# Antibody Fv variants against a Desulfovibrio LprI family protein

The target was a lysozyme inhibitor LprI family protein from Desulfovibrio sp.

Target sequence, possibly a single domain (residues cited without a chain prefix): SGGVTTEMLGCLQQAYEYWDARLNTNYKKARQACKSSSDPKACSDKLLKGQRAWVQYKKAFTDLVQLPNEGGSMARLNSMSFLTGETRKQALLLGQIAGE

Starting Fv, heavy (HC) and light (LC) chains, each numbered sequentially: VH: EVQLQQSGAELVRPGASVKLSCTASGFDIKYSRMHWVKQRPEQGLEWIGRINPIDGRIRYAPKFQDKATITADTSSNTAYLQLSSLTSEDTAVYYCTRLAESPAEGVGYWGQGTTLTVSS VL: DIQMTQTTSSLSASLGDRVTISCRASQDIDFSLNWYQQKPDGTVKLLIYYDDHLESGVPSRFSGSGSGTDYSLTISNLEQEDIATYFCQQYYSYPFTFGGGTKVEIK

In silico complex, binder last:
């Protein structure tokens, strides 16, 4: 690849894809855990509501973190770094909810 | 109100190229993975590929890798599909769509479709 | 590539009937399955995502179920407006693939 910025962006994109996949896997596990709970519908409804709220949070703050450098390569680095970090944190939380 | 408005029908000759457009309203495409799907009556629905505008990553189905070019312009909120070296096999309806591809983002919107006819 | 099979290409049912449409994946897709409705005019909309999540605004008579390789869409009380072709679609791995569709008609 090109210079340092290009290499960093490539690494972040790979990490994001990894943690996005982990998030989806852990959400599936949490959904499965809901099916054996005492109120499966309430469990799954709350899980979905929480995850949808997290998606809105992610989108809003991704937009905010790129604003100071909008249009440049630094804006893409900032947004990908934020997105990757938040996706990792949420994936881990969903794993904990699913039963550690 | 969310809408995906696609460009109008195209009648083109074999060997030409065409660029189809899909303009979103009601949401910002930079936060979405934008997909293109081909439909022929006898072939059903075929996924062409998608672009993630925020990171610039594009994925194509292998069948379309040398046929299609997907791009996006976040300033005009528009996704594009360019098809090259057109043949009769490219005659189809083409949909742009925001396919649901995660457990949490189930909001899948489809454009109205663009009919492409490749005829000599 | 993951092959998605809807063995029933068309079916006829009466208003009020319970209709079930089947979809089989060539490998385990771990609930990563959507159901779409295409009206005769070509309009497509999402009904069910992630196996059994009902999309906002979709009537509750639609439900999804399944696991592993076998999935189904159920319409509990068939209505005139449900005349359409129904497609399953997997998003477990690229390339995303669709079932061949099941056309539902009223007797």
């Amino acid at each position: 690849s090109g210079g340092v910025t290009t290499e960093m962006l490539g690494c972040l994109q790979q990490a994001y894809e990894y943690w996005d996949a982990r998030l989806n896997t852990n959400y599936k596990k949490a959904r499965q855990a809901c099916k054996s709970s005492s109120d499966p519908k309430a469990c799954s409804d709350k899980l979905l509501k929480g995850q949808r709220a997290w998606v809105q949070y992610k989108k809003a703050f991704t937009d905010l973190v790129q604003l100071p450098n909008e249009g440049g390569s630094m804006a893409r680095l900032n947004s990908m770094s934020f997105l990757t970090g938040e996706t990792r944190k949420q994936a881990l939380l969903l794993g904990q909810i699913a039963g550690e | 109100e969310v809408q995906l408005q696609q460009s109008g029908a195209e009648l083109v000759r074999p060997g030409a190229s065409v660029k189809l457009s899909c303009t979103a309203s009601g949401f910002d495409i930079k936060y979405s993975r934008m997909h293109w799907v081909k439909q022929r009556p006898e072939q059903g629905l075929e996924w062409i590929g998608r672009i993630n505008p925020i990171d610039g990553r594009i994925r194509y189905a292998p069948k379309f890798q040398d046929k299609a070019t997907i791009t996006a312009d976040t300033s005009s909120n528009t996704a594009y599909l360019q098809l090259s070296s057109l043949t009769s096999e490219d005659t189809a309806v083409y949909y742009c769509t925001r396919l649901a591809e995660s457990p949490a983002e189930g909001v899948g919107y489809w454009g109205q479709g663009t009919t492409l006819t490749v005829s000599s | 590539d993951i092959q998605m099979t809807q063995t029933t290409s068309s079916l006829s049912a009466s208003l009020g009937d319970r209709v079930t449409i089947s979809c089989r994946a060539s490998q385990d897709i771990d609930f990563s399955l959507n159901w779409y409705q295409q009206k005769p005019d070509g309009t497509v909309k999402l009904l069910i995502y992630y196996d059994d999540h009902l999309e906002s605004g979709v009537p509750s008579r639609f439900s999804g179920s399944g696991s592993g390789t076998d999935y189904s869409l159920t319409i509990s009380n068939l209505e005139q407006e449900d005349i359409a072709t129904y497609f399953c679609q997997q998003y477990y791995s690229y390339p995303f693939t669709f079932g061949g569709g099941t056309k539902v008609e009223i007797k």

Nothing here was measured: every structure and every effect on binding is a prediction.

## HC Y31H + LC Y50F

This mutant outperformed the starting Fv in silico and became the working design. Whereas the starting Fv could not be placed reliably on the target, HC His31 in CDR-H1 now lay against Lys59 and Thr62 and hydrogen-bonded to Asp63. LC Phe50 in CDR-L2 rested against Tyr27 and Lys28. Either change, or both, could have settled the complex.

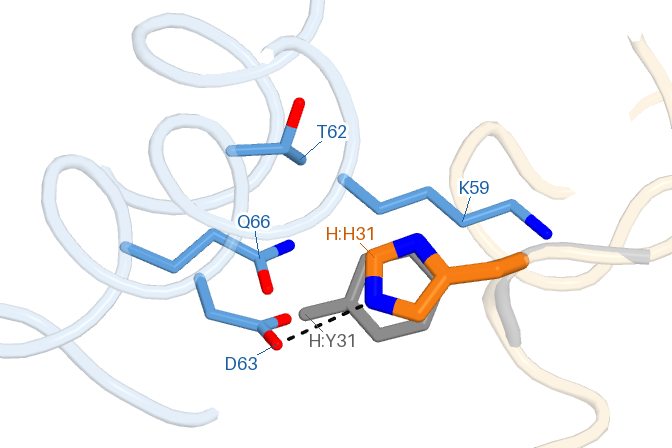
HC Y31H near Lys59, Thr62, Asp63 and Gln66, with the old side chain gray, the new one orange and target residues blue. In every panel, a dashed line is a polar contact in that particular model; only those that persist from model to model count as bonds in the text.

## HC D55Q + HC R57Y

These CDR-H2 changes were predicted to diminish binding and were dropped. HC Gln55 stayed against Met80 but lacked the backbone hydrogen bond that HC Asp55 had made with Gln13. HC Tyr57 kept the contact with Gln13 but could not reproduce the arginine's salt bridge to Glu17. Polar interactions were thus lost with no evident compensation.

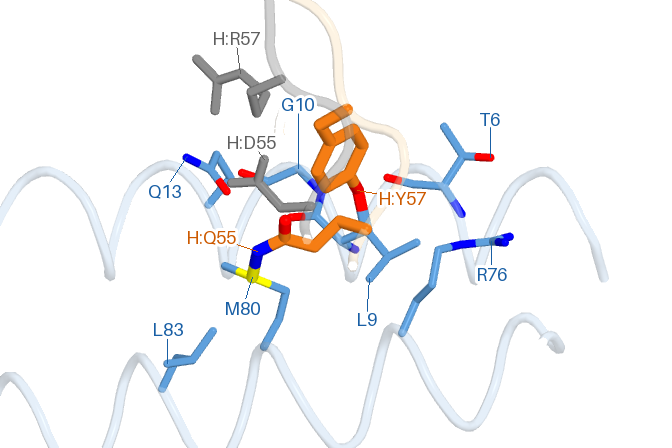
HC D55Q + HC R57Y with nearby target residues, including Gln13, Arg76 and Met80.

## HC R57K + HC E101D

The pair was predicted to be neutral, leaving the working design unchanged. HC Lys57 preserved the positive charge and the salt bridge to Glu17. In CDR-H3, HC Glu101 had only grazed Asn24, so little was probably lost when the shorter aspartate made no lasting contact.

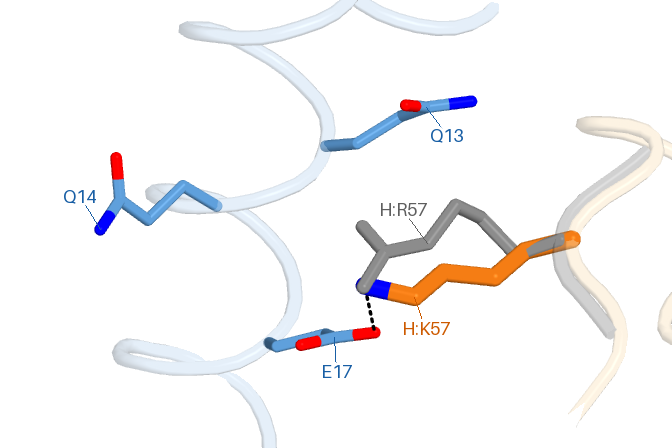
HC R57K beside Gln13, Gln14 and Glu17.

## HC K30R + HC E105I

This mutant underperformed severely in silico and was rejected. HC Lys30 in CDR-H1 had formed a salt bridge with Asp63 and a hydrogen bond with Gln66, while HC Glu105 in CDR-H3 had brushed Val55. After the changes, no reliable complex emerged. Arginine's bulkier tip may have fitted poorly, or the loss of the glutamate may have mattered more than its faint contact suggested.

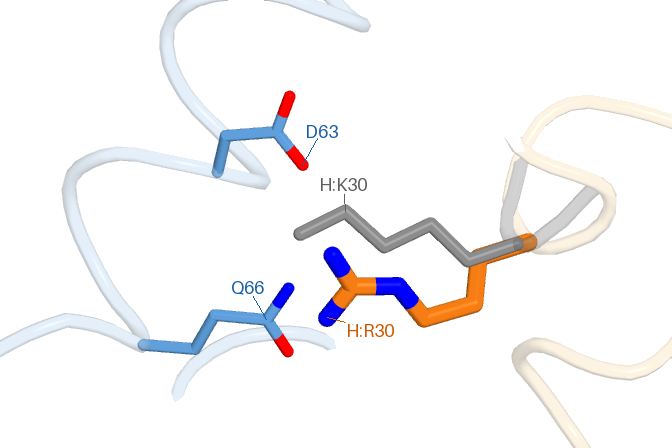
HC K30R beside Asp63 and Gln66.

## HC A104W + HC E105Q

A strongly deleterious effect was predicted for these CDR-H3 changes, and neither was kept. HC Ala104 had sat against Gln51, with HC Glu105 at the edge of Val55, but the mutant's position on the target was uncertain. Tryptophan may have been too large. However, this mutant, like the preceding one, also lacked the charge at HC 105.

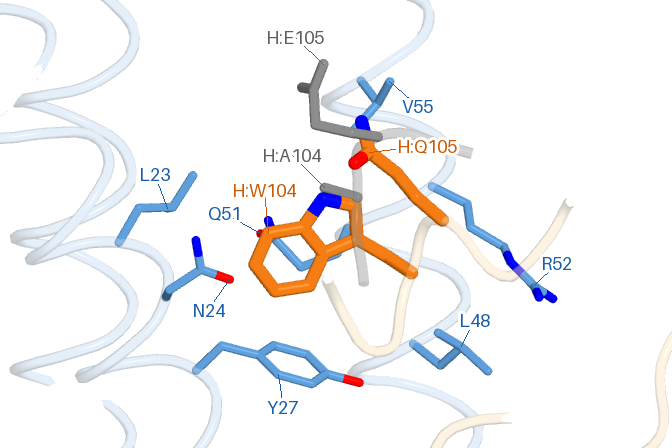
HC A104W + HC E105Q among target residues including Leu23, Tyr27, Gln51 and Val55.

## HC R57L + LC Y49Q

Predicted to boost binding, this mutant became the working design. HC Leu57 lay against Glu17 without the former salt bridge, and framework residue LC Gln49 lost the tyrosine's hydrogen bond to Arg52.

The benefit may have been indirect. HC Arg33 gained a salt bridge to Glu17, LC Phe31 met Gln32, and LC Tyr91 met Lys28. HC Arg98 also ceased to sit close to the like-charged Lys59, although LC His53 lost its hydrogen bond to Tyr27.

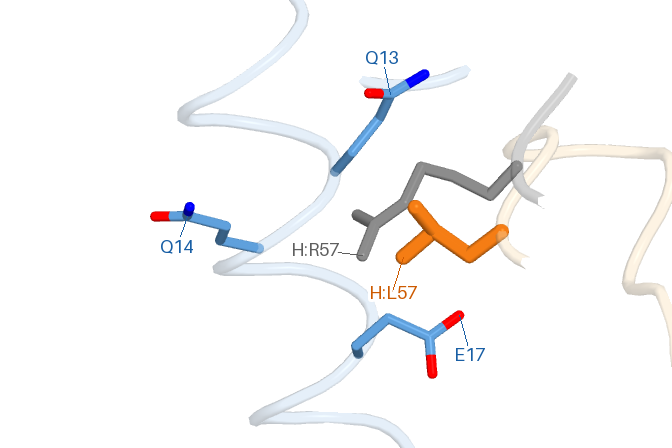
HC R57L beside Gln13, Gln14 and Glu17.

## HC N52Y + HC I54W

These CDR-H2 changes were predicted to diminish binding sharply and were discarded. HC Tyr52 firmed up a marginal contact with Tyr16, and HC Trp54 reached beyond the isoleucine's partner, Leu83, to Thr62, Ser79 and Met80. Yet HC His31 lost Thr62, HC Asp55 lost Met80, and the Glu17 salt bridge passed from HC Arg33 to HC Arg59. The large rings apparently gained contact at their neighbors' expense.

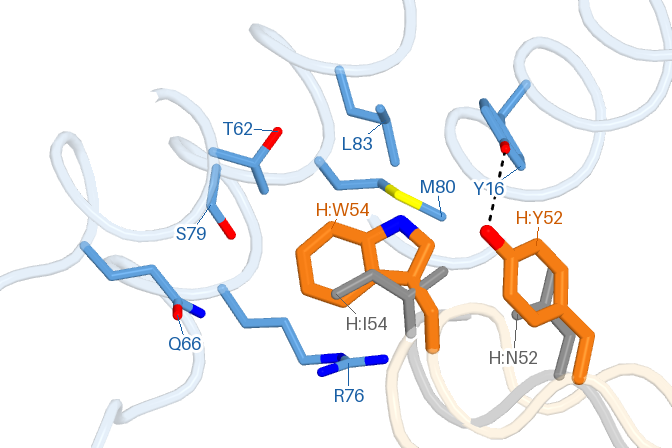
HC N52Y + HC I54W with target residues including Tyr16, Thr62, Met80 and Leu83.

## HC P53M + HC D55Q

The mutant underperformed the working design in silico and was set aside. HC Met53 only skimmed Arg76, replacing a proline that made no stable contact but may have shaped CDR-H2. HC Gln55 turned the aspartate's like-charge approach to Glu17 into a hydrogen bond, but no longer nestled against Gln13 or Met80. Glu17 again switched from HC Arg33 to HC Arg59. Relieving the repulsion was seemingly not enough.

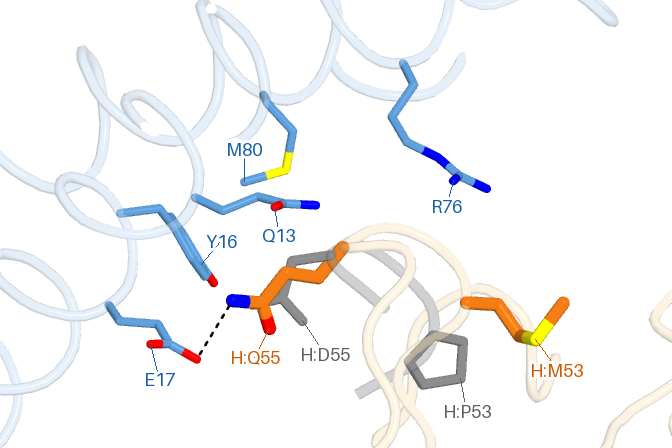
HC P53M + HC D55Q near Gln13, Tyr16, Glu17, Arg76 and Met80.

## HC P53Q + HC I54Y + LC D51E

This combination was predicted to be deleterious and was not retained. HC Gln53 came just within reach of Arg76, HC Tyr54 added Thr62 to the Leu83 contact, and the longer LC Glu51 in CDR-L2 formed a salt bridge with Lys35. Meanwhile, HC Lys30 lost Gln66, HC His31 lost Thr62, and HC Arg33 lost Glu17. As with tryptophan, an aromatic ring at HC 54 appeared to compete with CDR-H1 for Thr62.

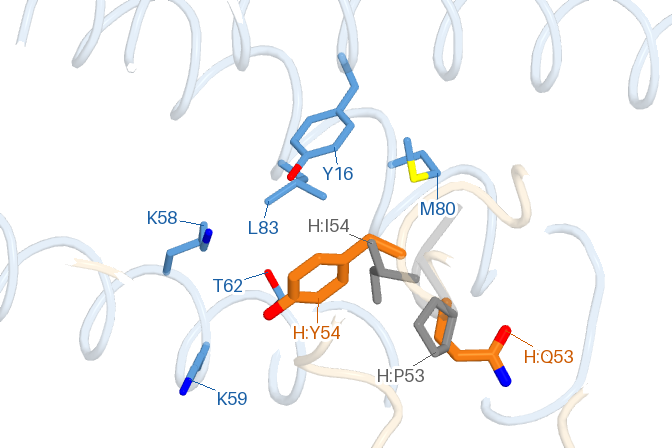
HC P53Q + HC I54Y with target residues including Tyr16, Thr62, Met80 and Leu83.

## HC H31Y + HC L57A

The changes were predicted to diminish binding, so the working design stood. The restored HC Tyr31 retained the histidine's contacts, including the hydrogen bond to Asp63, and HC Ala57 still touched Glu17. HC Arg33 lost its salt bridge to Glu17, perhaps because alanine supported that region less well, but the contacts at the changed positions offered no clear explanation.

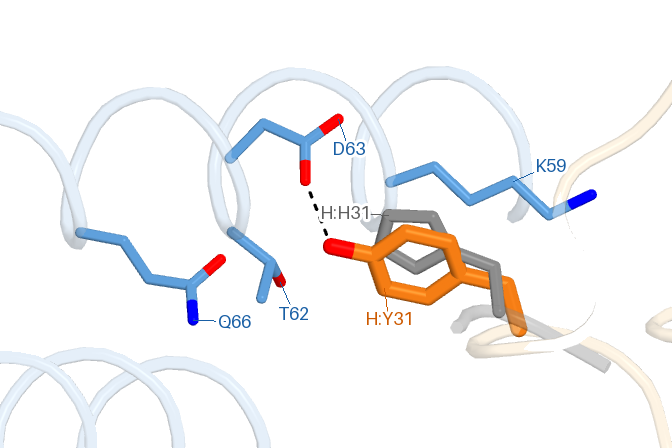
HC H31Y beside Lys59, Thr62, Asp63 and Gln66.

## HC R33I + HC G56E + LC D30N

In silico, this mutant underperformed, and it was dropped. HC Arg33 in CDR-H1 had bridged to Glu17 and Asp20, whereas isoleucine made no persistent contact. HC Glu56 in CDR-H2 gained a salt bridge to Arg76, and HC Glu105 settled against Val55. LC Asn30 in CDR-L1, like the aspartate, only grazed Lys28. Losing the cation at the acidic patch probably outweighed the gains.

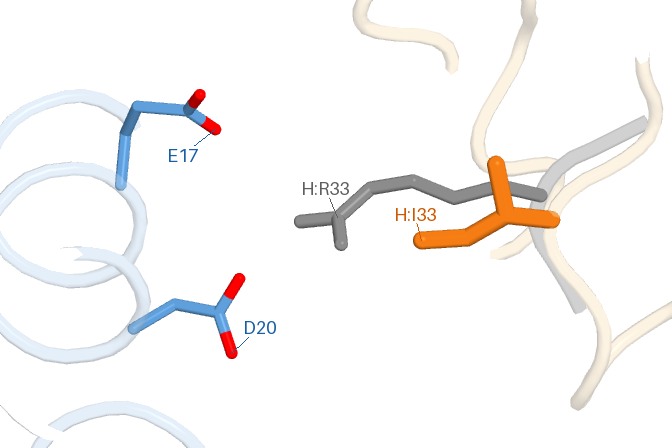
HC R33I beside Glu17 and Asp20.

## HC R33H + LC Q49E

This pair was predicted to be deleterious and was not adopted. Histidine, shorter than arginine and mostly uncharged, reached neither Glu17 nor Asp20. LC Glu49 formed a salt bridge with Arg52, while LC Tyr91 lost contact with Lys28. Once more, a new ion pair elsewhere did not appear to make up for removing HC Arg33.

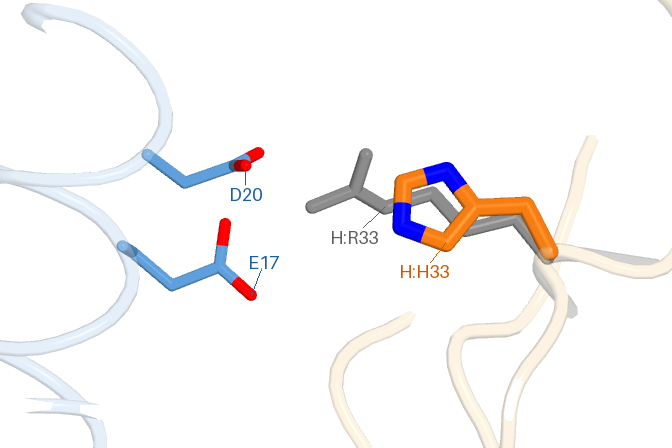
HC R33H beside Glu17 and Asp20.

## HC P53F + HC L57F

A large drop in binding was predicted, and the working design was kept. HC Phe53 found no stable partner, and HC Phe57 merely preserved the leucine's contact with Glu17. HC Lys30 lost Gln66, HC Arg33 lost Glu17, and HC Asp55 lost Met80, suggesting that the added bulk or the missing proline had disturbed the surrounding loops.

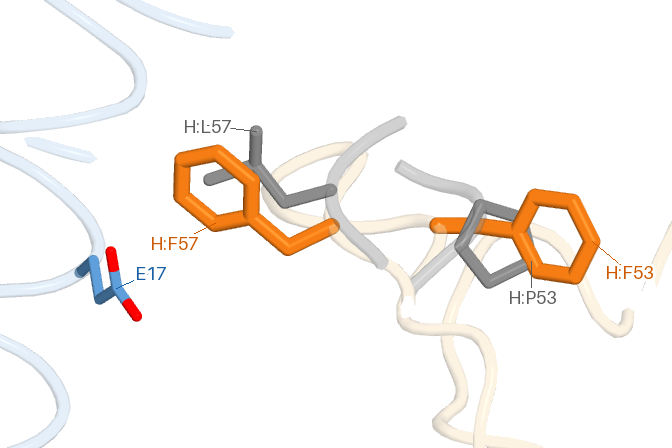
HC P53F + HC L57F with Glu17.

## HC D55F + HC A104F + LC S32D

This mutant outperformed the working design in silico and replaced it. HC Phe55 removed the negative charge near Glu17, lay against Gln13, Tyr16, Met80 and Leu83, and made backbone hydrogen bonds with Gln13 and Arg76. HC Phe104 extended the alanine's Gln51 contact to Leu23, Tyr27 and Val55, adding a backbone hydrogen bond with Arg52. In CDR-L1, LC Asp32 converted the serine's hydrogen bond with Lys28 into a salt bridge.

Elsewhere, HC Arg59 took over Glu17 from HC Arg33 and HC Arg50. HC Arg33 hydrogen-bonded to Tyr16, HC Leu57 reached Gln13, and LC Phe31 left Gln32. Covering both largely hydrophobic patches plausibly helped, although no change was tested alone.

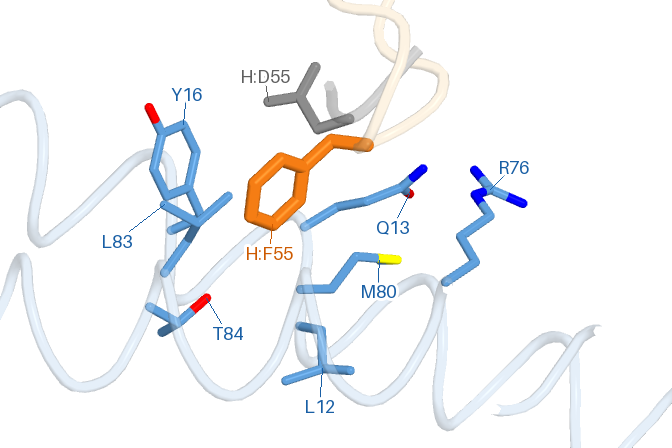
HC D55F among target residues including Gln13, Tyr16, Arg76, Met80 and Leu83.

## HC R33W + HC F55R + HC F104S

These changes were predicted to be highly deleterious and were rejected. The complex could no longer be modelled with confidence. Tryptophan could not supply HC Arg33's salt bridge to Asp20, arginine brought charge to the patch around Met80, and serine was too small to span Leu23, Tyr27 and Val55. Any of these could have been responsible.

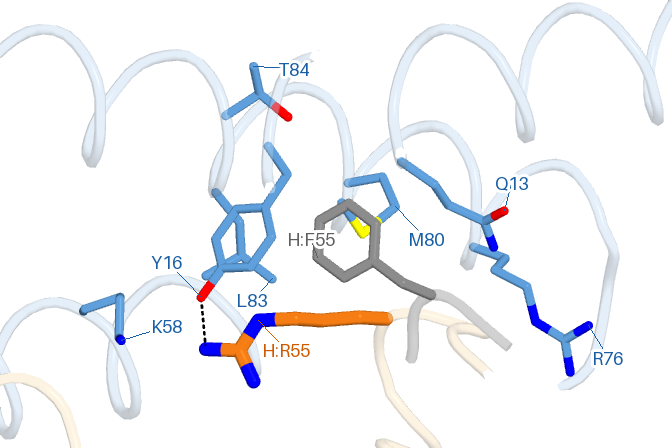
HC F55R among target residues including Gln13, Tyr16, Arg76, Met80 and Leu83.

## HC L57S + LC D32S

The mutant underperformed in silico and was not carried forward. HC Ser57 only brushed Gln13 and Glu17, which leucine had covered. LC Ser32 reverted to a hydrogen bond with Lys28, and LC Asp30 also lost its salt bridge to that lysine. HC Arg33 lost its hydrogen bond to Tyr16. Looser packing and weaker charge pairing may both have contributed.

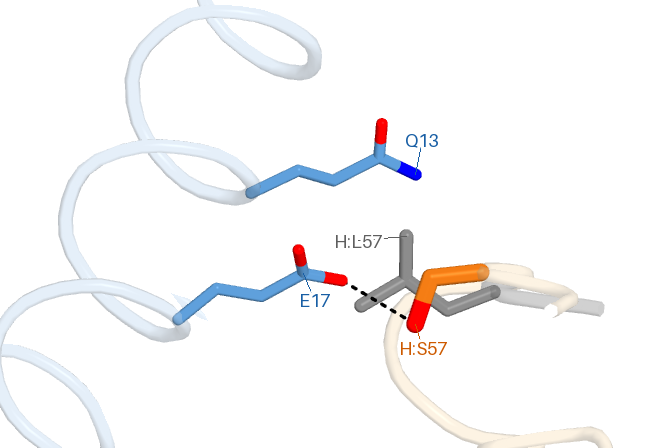
HC L57S beside Gln13 and Glu17.

## Final design and target preferences

The best design carried HC Y31H + D55F + R57L + A104F and LC S32D + Y49Q + Y50F. It far outperformed the starting Fv in silico, with a confidently predicted interface.

Final sequence: VH: EVQLQQSGAELVRPGASVKLSCTASGFDIKHSRMHWVKQRPEQGLEWIGRINPIFGLIRYAPKFQDKATITADTSSNTAYLQLSSLTSEDTAVYYCTRLAESPFEGVGYWGQGTTLTVSS VL: DIQMTQTTSSLSASLGDRVTISCRASQDIDFDLNWYQQKPDGTVKLLIQFDDHLESGVPSRFSGSGSGTDYSLTISNLEQEDIATYFCQQYYSYPFTFGGGTKVEIK

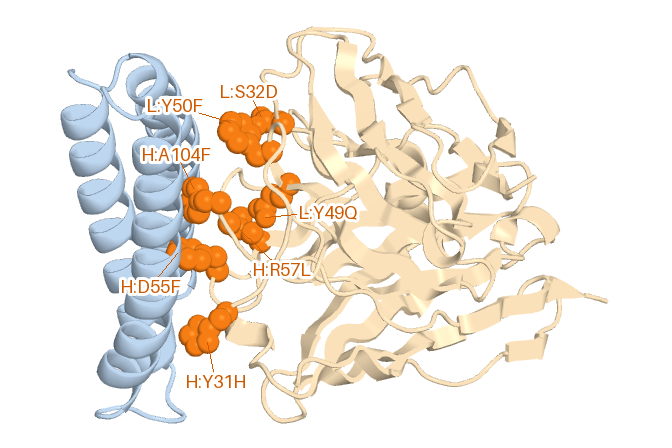
The final complex, with the target pale blue, the binder pale orange and side chains differing from the start as orange spheres.

Because changes were always combined, preferences at single positions remained inferences. The predictions favored phenylalanine at two sites on the target's helices: HC 55 against Tyr16, Met80 and Leu83, and HC 104 against Leu23, Tyr27 and Val55. Medium-sized aliphatic residues suited HC 54, beside Leu83, and HC 57, beside Gln13 and Glu17.

Complementary charges surrounded these sites. HC Lys30, HC Arg33 and HC Arg59 paired with Asp63, Asp20 and Glu17, respectively, and HC His31 hydrogen-bonded to Asp63. The target's basic residues were met by acids: Lys28 by LC Asp30 and LC Asp32, Arg31 by LC Asp51, Arg52 by LC Glu55, and Lys58 by HC Glu105. LC Phe50 lay against Lys28 and Arg31, and LC Gln49 hydrogen-bonded to Arg52 in the final model.

The predictions disfavored mutants that replaced HC Lys30, HC Arg33, HC Pro53 or HC Glu105, or that put aromatic rings at HC 52, 54 or 57. The same held for glutamine or arginine at HC 55, alanine or serine at HC 57, and tryptophan or serine at HC 104. Overall, they favored well-sized hydrophobic side chains with matching charges around them, rather than added bulk that displaced neighboring contacts.